# Side-chain recognition between a nanobody and an ACT domain-containing protein

The target is an ACT domain-containing protein from an Acidobacteriota bacterium.

Target sequence: MPKTTQLTVSCENCPGTLARIAGILGKAKVNVLAFNASSAGAMGYIQFVVDNVKKAKKALTSEGISCYEELVLHVTLPNVPGALARFARKLAAKDINIGAGYQTTAKGSGRASVVLAVSHLDSAARTR

Starting nanobody, numbered sequentially along the chain: QVQLQESGGGLVQPGGSLRLSCAASGFTFLILEDSWVRQAPGEGREWVSVILGENGNTYYVDSVKGRFTIARDNVKNTLYLLMDSLKSDDTAVYYCAKFVSISPGRYSGYWGQGTQVTVSS

Co-folded model of the target and the binder:
């Protein structure tokens, strides 16, 4: 349960790129559960967690867009001050490095959804 | 220091062929994808072809399928684009690009300087 597939696409670092990629997924009726859009040197990239990985990959490759799959930690934490810090300290105590992280939280929600790309994923997945 | 250098562009007639090369140096990271990207005058960049580092799978934009072939020589650290049956619409600056993983969740991307391909009668 706490492991999921993240998709990453490289892209042009210019206006409209996220809209184009998200539009492809929306047309294919794929829901984006979390995303991060960043720069990587001279390129941009977008990381996604989606509700249907097979469908997302098919839609993207049909448009000539390849993507990279990476297993990541996808956990739910209490939506309270300190919760992320406490979880991150538990990972650090196990010598687990976090290479990327992003979080989604709805206003008023008691829970936060956190995506973490980590070293030693199996050990991280057992951390509570 | 990472460096990418394209070569092999030029002027050709419609129906002609070219081979583009991209020599790479300075890479010590896991290569996630190698790609050829083109930009025609006044247009945005278009990913033409991709070869994945992990499994070697290739992808092509529809307009070049059956005409272009991407290939990689891991011994020479060189990426190629074999271009056959060239059309005027293929006129563009062609860039090679690499997308790499530095560590879990951390990425970087590099462009070359570009090589001009012109298809005209």
């Amino acid at each position: 349960m706490p492991k999921t597939t993240q998709l990453t696409v490289s892209c042009e670092n210019c206006p409209g790129t996220l809209a184009r990629i998200a539009g492809i997924l929306g047309k294919a009726k794929v829901n984006v559960l979390a995303f991060n859009a960043s720069s990587a040197g001279a390129m941009g990239y977008i990381q996604f967690v989606v509700d249907n990985v097979k469908k997302a990959k098919k839609a993207l490759t049909s448009e000539g867009i390849s993507c990279y799959e990476e297993l990541v930690l996808h956990v739910t934490l209490p939506n309270v001050p300190g919760a992320l810090a406490r979880f991150a300290r538990k990972l650090a105590a196990k010598d687990i490095n976090i290479g990327a992280g992003y979080q989604t939280t709805a206003k008023g929600s008691g829970r936060a959804s956190v995506v973490l790309a980590v070293s030693h994923l199996d050990s991280a997945a057992r951390t509570r | 220091q990472v460096q990418l250098q394209e070569s092999g562009g030029g002027l050709v007639q419609p129906g002609g062929s070219l081979r583009l090369s991209c020599a790479a140096s300075g890479f010590t990271f896991l290569i996630l994808e190698d790609s050829w990207v083109r930009q025609a005058p006044g247009e945005g960049r278009e990913w033409v072809s991709v070869i994945l580092g992990e499994n070697g799978n290739t992808y092509y934009v529809d307009s070049v399928k059956g005409r272009f072939t991407i290939a990689r020589d891991n011994v020479k650290n060189t990426l190629y684009l074999l271009m056959d049956s060239l059309k005027s619409d293929d006129t563009a600056v062609y860039y090679c690009a690499k997308f790499v993983s530095i560590s879990p969740g951390r990425y970087s991307g590099y462009w070359g300087q570009g090589t001009q391909v012109t298809v005209s009668s």

All structures and binding effects described here are computational predictions, not experimental measurements.

## 1. Glu33His

The Glu33His variant is predicted to associate with the target less readily than the starting nanobody, which remains the current lead. In the binder's CDR1, Glu33 hydrogen-bonds to target Ser10 and Ser66. Histidine yields no reliable model of the complex, but its shorter, largely neutral side chain may be a poorer partner for these hydroxyls.

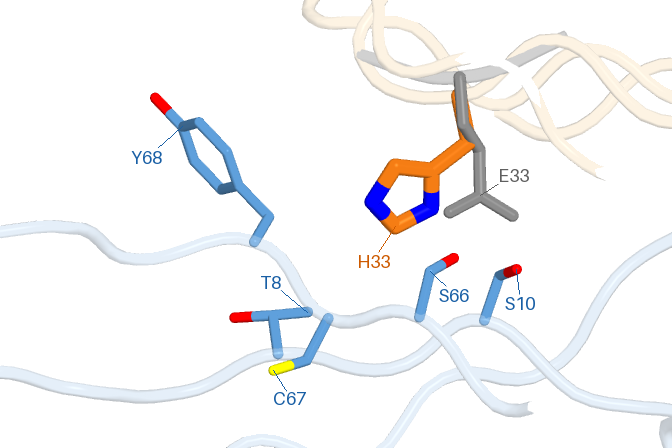
Glu33His laid onto the earlier pose, with the old side chain gray, the new one orange, and target residues including Ser10, Ser66 and Tyr68 blue. Only one of the repeated predictions is pictured each time, with dashes for its possible hydrogen bonds; a bond that most other predictions lack is treated as absent in the text.

## 2. Tyr107Asp

The binder receives Tyr107Asp, and predicted binding declines. Tyr107, in CDR3, hydrogen-bonds to target Gln6, Thr8 and Glu70 while resting against Thr8, Tyr45, Gln47 and Tyr68. The variant cannot be placed with confidence. Aspartate plausibly suffers from lacking the ring and bringing negative charge toward target Glu70.

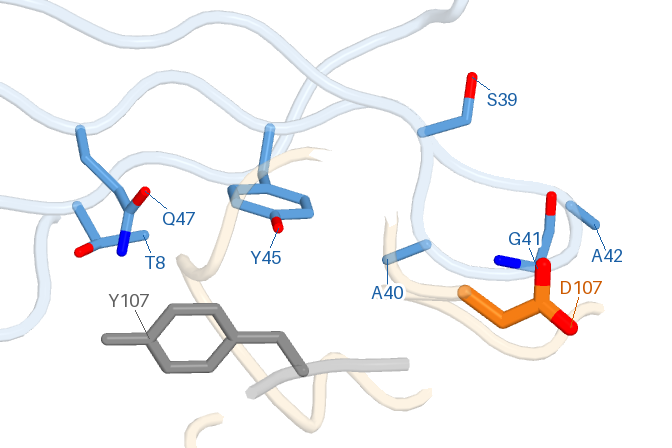
Tyr107Asp laid onto the earlier pose, near target Thr8, Tyr45 and Gln47.

## 3. Gly105Trp

Relative to the current lead, Gly105Trp is expected to bind worse. This CDR3 glycine uses its backbone to hydrogen-bond with target Glu70. The tryptophan complex is too uncertain to interpret, though a bulky side chain could hinder the close approach or loop shape that such a bond needs.

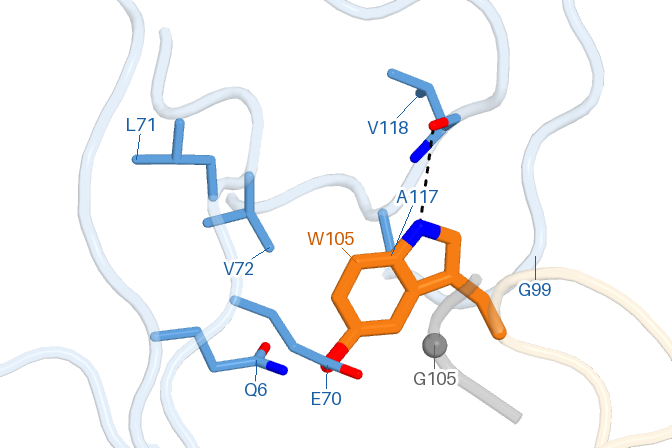
Gly105Trp among target residues including Glu70, Val72 and Val118.

## 4. Gly109Phe

The expectation is that Gly109Phe greatly strengthens binding. Glycine at this CDR3 position only grazes target Ala40 and Met43, whereas phenylalanine lies against Ser10, Met43 and Gly44. The ring probably fills vacant space, helped by the absence of a side chain on target Gly44.

Elsewhere, binder Glu33 switches a hydrogen bond from target Ser66 to Tyr68, and binder Trp47 gains contact with target Met43. Binder Tyr59 and Phe99 leave target Thr61 and Thr8, respectively. This variant becomes the current lead.

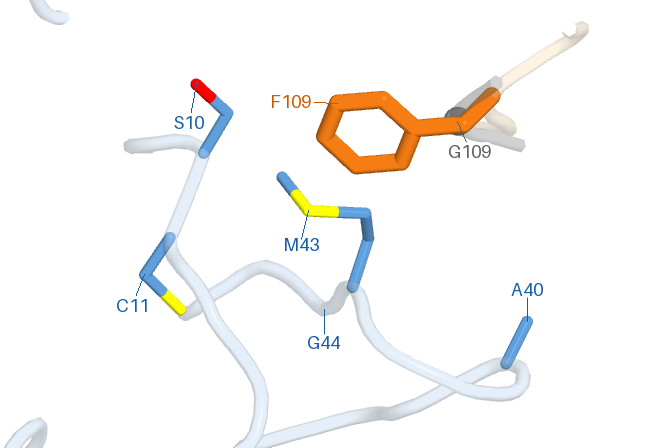
Gly109Phe beside target Ser10, Ala40, Met43 and Gly44.

## 5. Leu52Asn

Leu52Asn leaves predicted affinity about as it is. In CDR2, leucine's packing against target Ser66 gives way to a hydrogen bond from asparagine to the same residue, with some rearrangement of contacts elsewhere. The two ways of meeting this serine appear comparable, and the current lead keeps leucine.

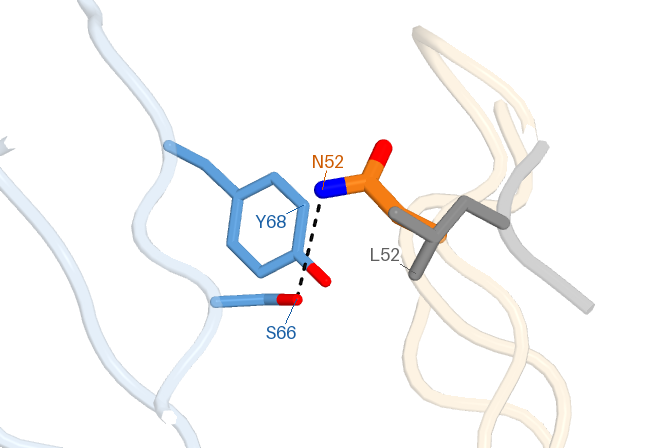
Leu52Asn with target Ser66 and Tyr68.

## 6. Pro104Ile

The target is predicted to associate less readily with the Pro104Ile variant than with the current lead. Pro104, in CDR3, touches target Val118, and isoleucine reaches Ala117 as well. The contacts therefore do not explain the decline, although a larger, branched side chain might sit awkwardly in the loop. Proline stays.

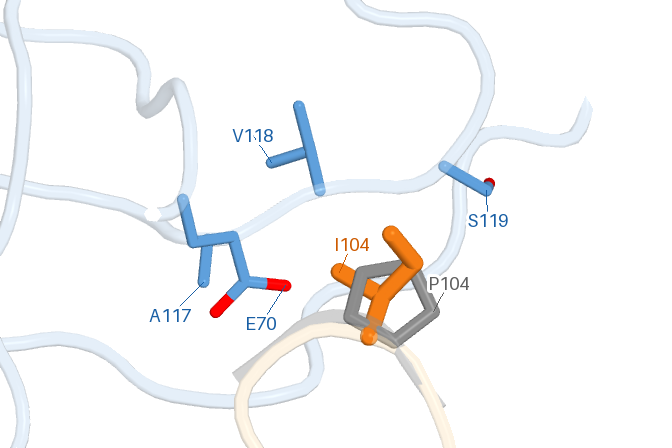
Pro104Ile next to target Ala117, Val118 and Ser119.

## 7. Phe109Val

Phe109Val is introduced, and the outcome is a steep decline in predicted binding. The binder loses the CDR3 ring that covers target Ser10, Met43 and Gly44, and no dependable pose emerges. Valine is hydrophobic but probably too short to span this patch.

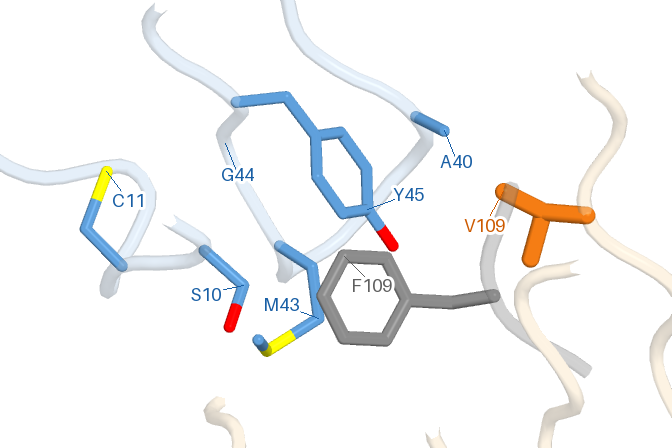
Phe109Val with target Ser10, Met43, Gly44 and their neighbours.

## 8. Glu33Val

Compared with the current lead, Glu33Val is expected to bind far worse. The CDR1 glutamate hydrogen-bonds to target Ser10 and Tyr68 and leans on that tyrosine, while valine only brushes Ser10. Losing the polar partner for these hydroxyls is the likely cost. Binder Glu54 gains a salt bridge to target Lys57, but also approaches the like charge of target Glu69.

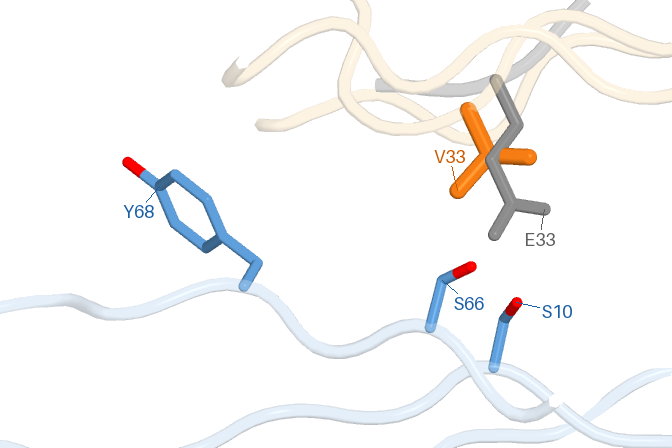
Glu33Val facing target Ser10, Ser66 and Tyr68.

## 9. Phe99Gln

The prediction is that Phe99Gln greatly weakens binding. In the current lead, this CDR3 phenylalanine sits against target Ser10, Tyr45 and Tyr68. Glutamine leaves the binding geometry unresolved. A flexible polar amide is presumably a poor substitute for a flat, nonpolar ring among the target's tyrosines.

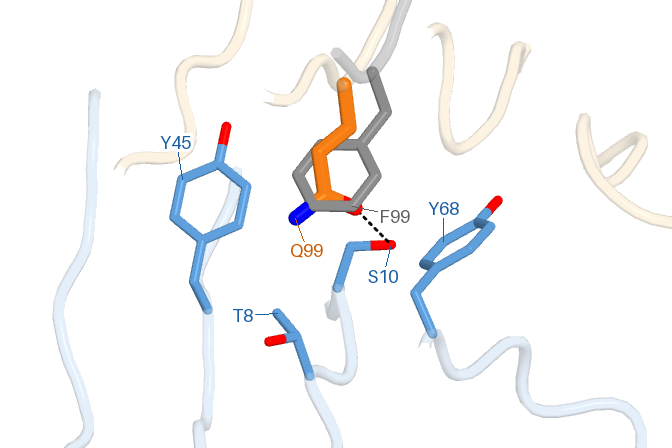
Phe99Gln amid target Thr8, Ser10, Tyr45 and Tyr68.

## 10. Tyr107Ile

Tyr107Ile sharply lowers computed affinity. Isoleucine preserves this CDR3 position's packing against target Thr8 and Tyr45, but the hydrogen bonds to Thr8 and Glu70 disappear. Binder Glu33 and Phe99 also lose their hold on target Tyr68. Taken with the aspartate variant, this suggests that the site needs tyrosine's combination of ring and hydroxyl, which the current lead retains.

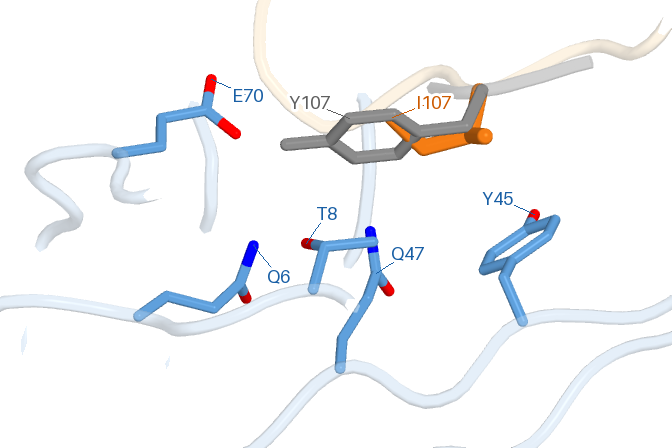
Tyr107Ile near target Thr8, Tyr45 and Glu70.

## 11. Phe109Leu

The Phe109Leu variant is predicted to associate far less readily than the current lead. Like valine, leucine gives no trustworthy placement of the binder. Since it comes closer to phenylalanine in size, the result suggests that target Ser10, Met43 and Gly44 favor a flat aromatic face over aliphatic bulk.

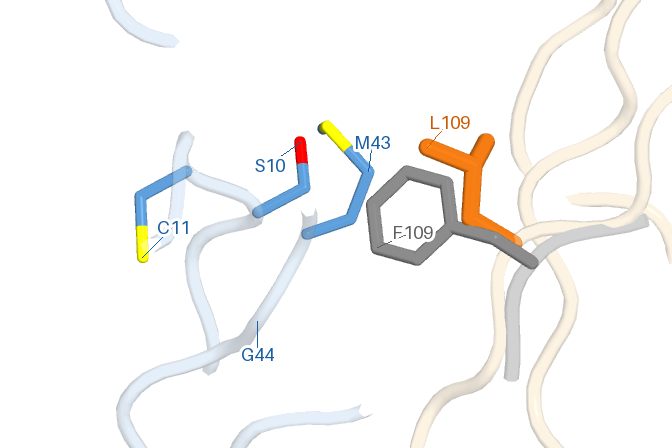
Phe109Leu laid onto the earlier pose, beside target Ser10, Cys11, Met43 and Gly44.

## 12. Ser101Arg

The binder receives Ser101Arg, and predicted binding improves. Serine at this CDR3 position has no persistent contact with the target, whereas arginine extends far enough to lie against Glu70. Opposite charges may help, although the modelled contact is packing rather than a salt bridge. Binder Phe109 loses touch with target Gly44, yet the variant becomes the current lead.

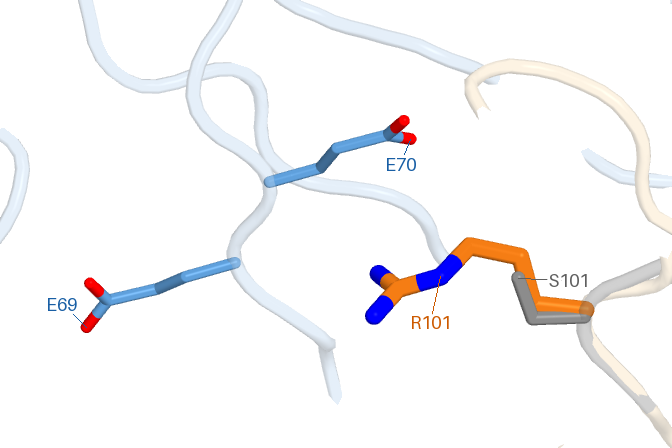
Ser101Arg alongside target Glu69 and Glu70.

## 13. Phe109Trp

Relative to the current lead, Phe109Trp is expected to bind better. Tryptophan maintains the CDR3 contacts with target Ser10 and Met43 and adds a hydrogen bond to the backbone of Gly44. Its indole offers both an aromatic face and an NH donor, which plausibly accounts for the gain. The mutation is carried forward with Arg101.

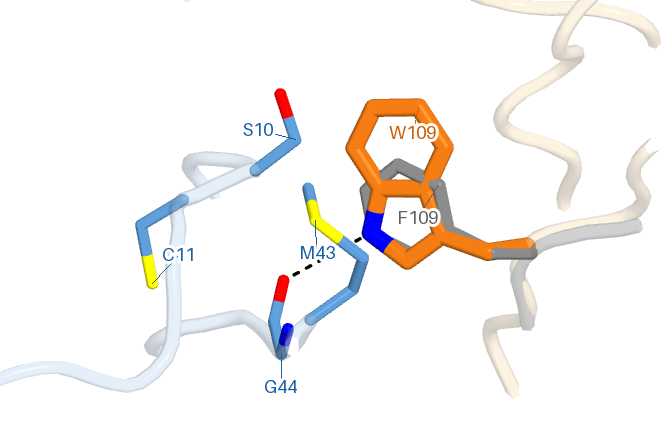
Phe109Trp against target Ser10, Cys11, Met43 and Gly44.

## 14. Arg106Thr

The expectation is that Arg106Thr leaves binding essentially unchanged. Arginine, in CDR3, rests on target Gly99, which the shorter threonine scarcely reaches. Neither that contact nor the positive charge seems to contribute much here. The current lead keeps arginine.

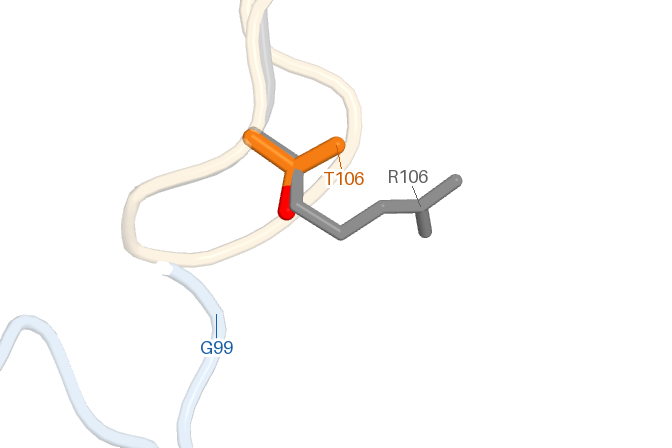
Arg106Thr near target Gly99.

## 15. Leu32Asn

Leu32Asn greatly weakens predicted affinity. Leucine in CDR1 nestles against target Tyr68, while asparagine makes no lasting contact with the target. Nonpolar cover for this tyrosine appears important, and leucine stays. The same exchange is tolerated at binder position 52, perhaps because asparagine finds a hydrogen-bond partner there.

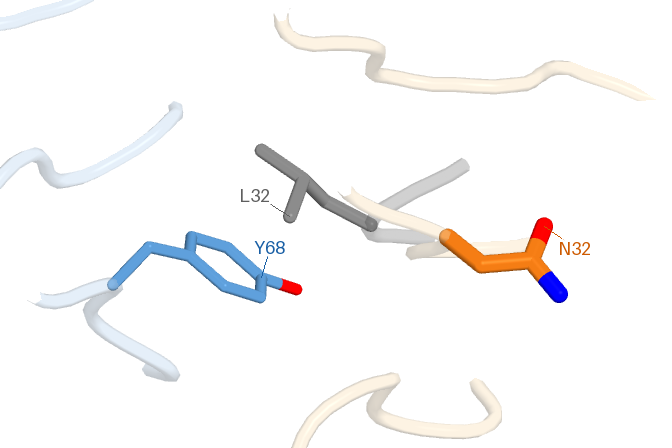
Leu32Asn beside target Tyr68.

## 16. Trp109Gly

The target is predicted to associate less readily with the Trp109Gly variant than with the current lead. Restoring the starting CDR3 residue removes the packing against target Ser10 and Met43 and the bond to Gly44, leaving only glancing contact with Ala40 and Met43. Binder Phe99 and Trp111 pick up target Met43 and Ala42, respectively, apparently without making up for the indole.

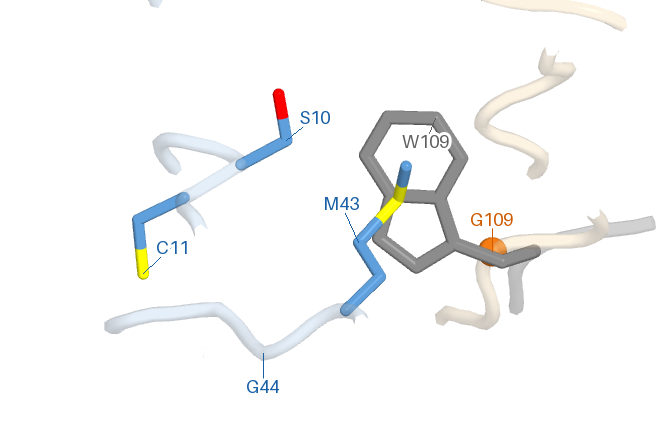
Trp109Gly with target Ser10, Cys11, Met43 and Gly44.

## 17. Pro104Ser

Pro104Ser is introduced, with no appreciable change in predicted binding. Serine keeps the CDR3 contact with target Val118 and adds a hydrogen bond to its backbone. Proline's ring thus seems dispensable, and the earlier decline with isoleucine more likely reflects size or branching. The current lead retains proline.

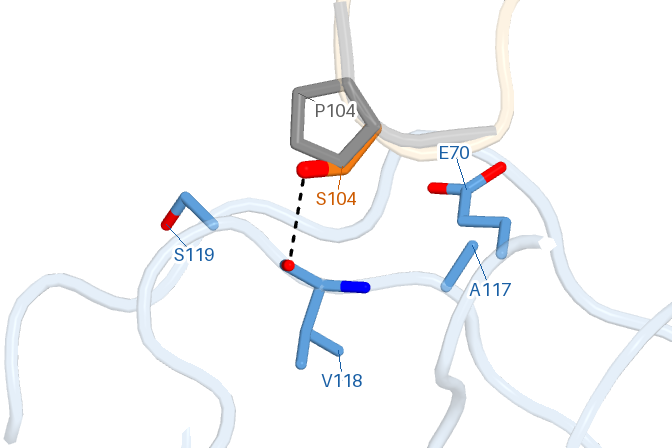
Pro104Ser next to target Ala117, Val118 and Ser119.

## 18. Trp109Glu

Compared with the current lead, Trp109Glu is expected to bind worse. Glutamate gives up the indole's contacts and merely skims target Gly41 and Ala42. The binder shifts, and its Glu33 leaves target Ser10 and Tyr68 to hydrogen-bond with the backbone of Ala42 and Met43. A carboxylate is probably ill suited to the patch that the ring covers, and tryptophan stays.

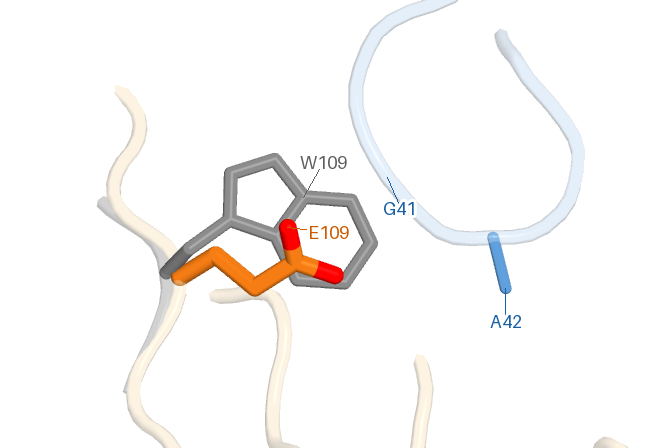
Trp109Glu near target Gly41 and Ala42, with the old binder laid onto the new pose.

## The final design and what the target favors

The best design overall differs from the start by Ser101Arg and Gly109Trp. It is predicted to bind far better than the starting nanobody, and its interface is modelled with confidence.

Final sequence: QVQLQESGGGLVQPGGSLRLSCAASGFTFLILEDSWVRQAPGEGREWVSVILGENGNTYYVDSVKGRFTIARDNVKNTLYLLMDSLKSDDTAVYYCAKFVRISPGRYSWYWGQGTQVTVSS

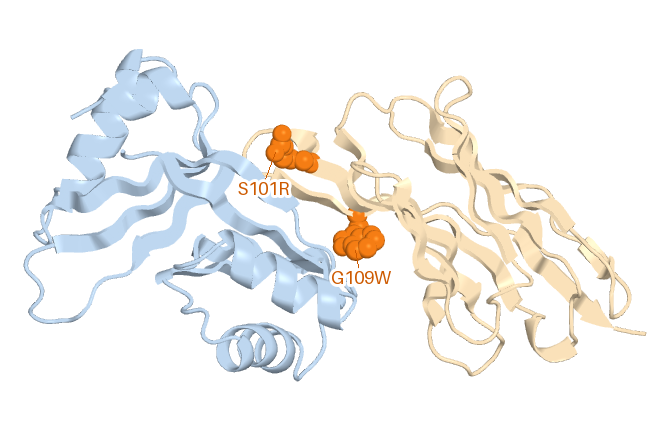
The whole final complex, with the target pale blue, the binder pale orange, and the changed side chains Arg101 and Trp109 as orange spheres.

The predictions favor aromatic CDR3 side chains laid across the target's strands. Binder position 109 does best with tryptophan, which covers target Ser10 and Met43 and bonds to the Gly44 backbone, and next best with phenylalanine. Position 99 favors phenylalanine against target Tyr45 and Tyr68. Position 107 favors tyrosine, which combines packing with hydrogen bonds to target Thr8 and Glu70.

Around these rings, the models favor a nonpolar leucine at binder position 32 against target Tyr68, a glutamate at 33 to accept hydrogen bonds from target Ser10 and Tyr68, and a long, positive arginine at 101 beside target Glu70. Glycine suits binder position 105, where the backbone makes the contact. There is more latitude at binder positions 52, 104 and 106, which tolerate asparagine, serine and threonine, respectively.

The predictions argue against replacing the binder's rings at 99, 107 and 109 with nonaromatic residues, removing the carboxylate at 33, making 32 polar, or adding bulk at 104 or 105. An added contact does not always raise predicted affinity: the gains here come where a longer or broader side chain meets a surface that appears to match its shape and chemistry.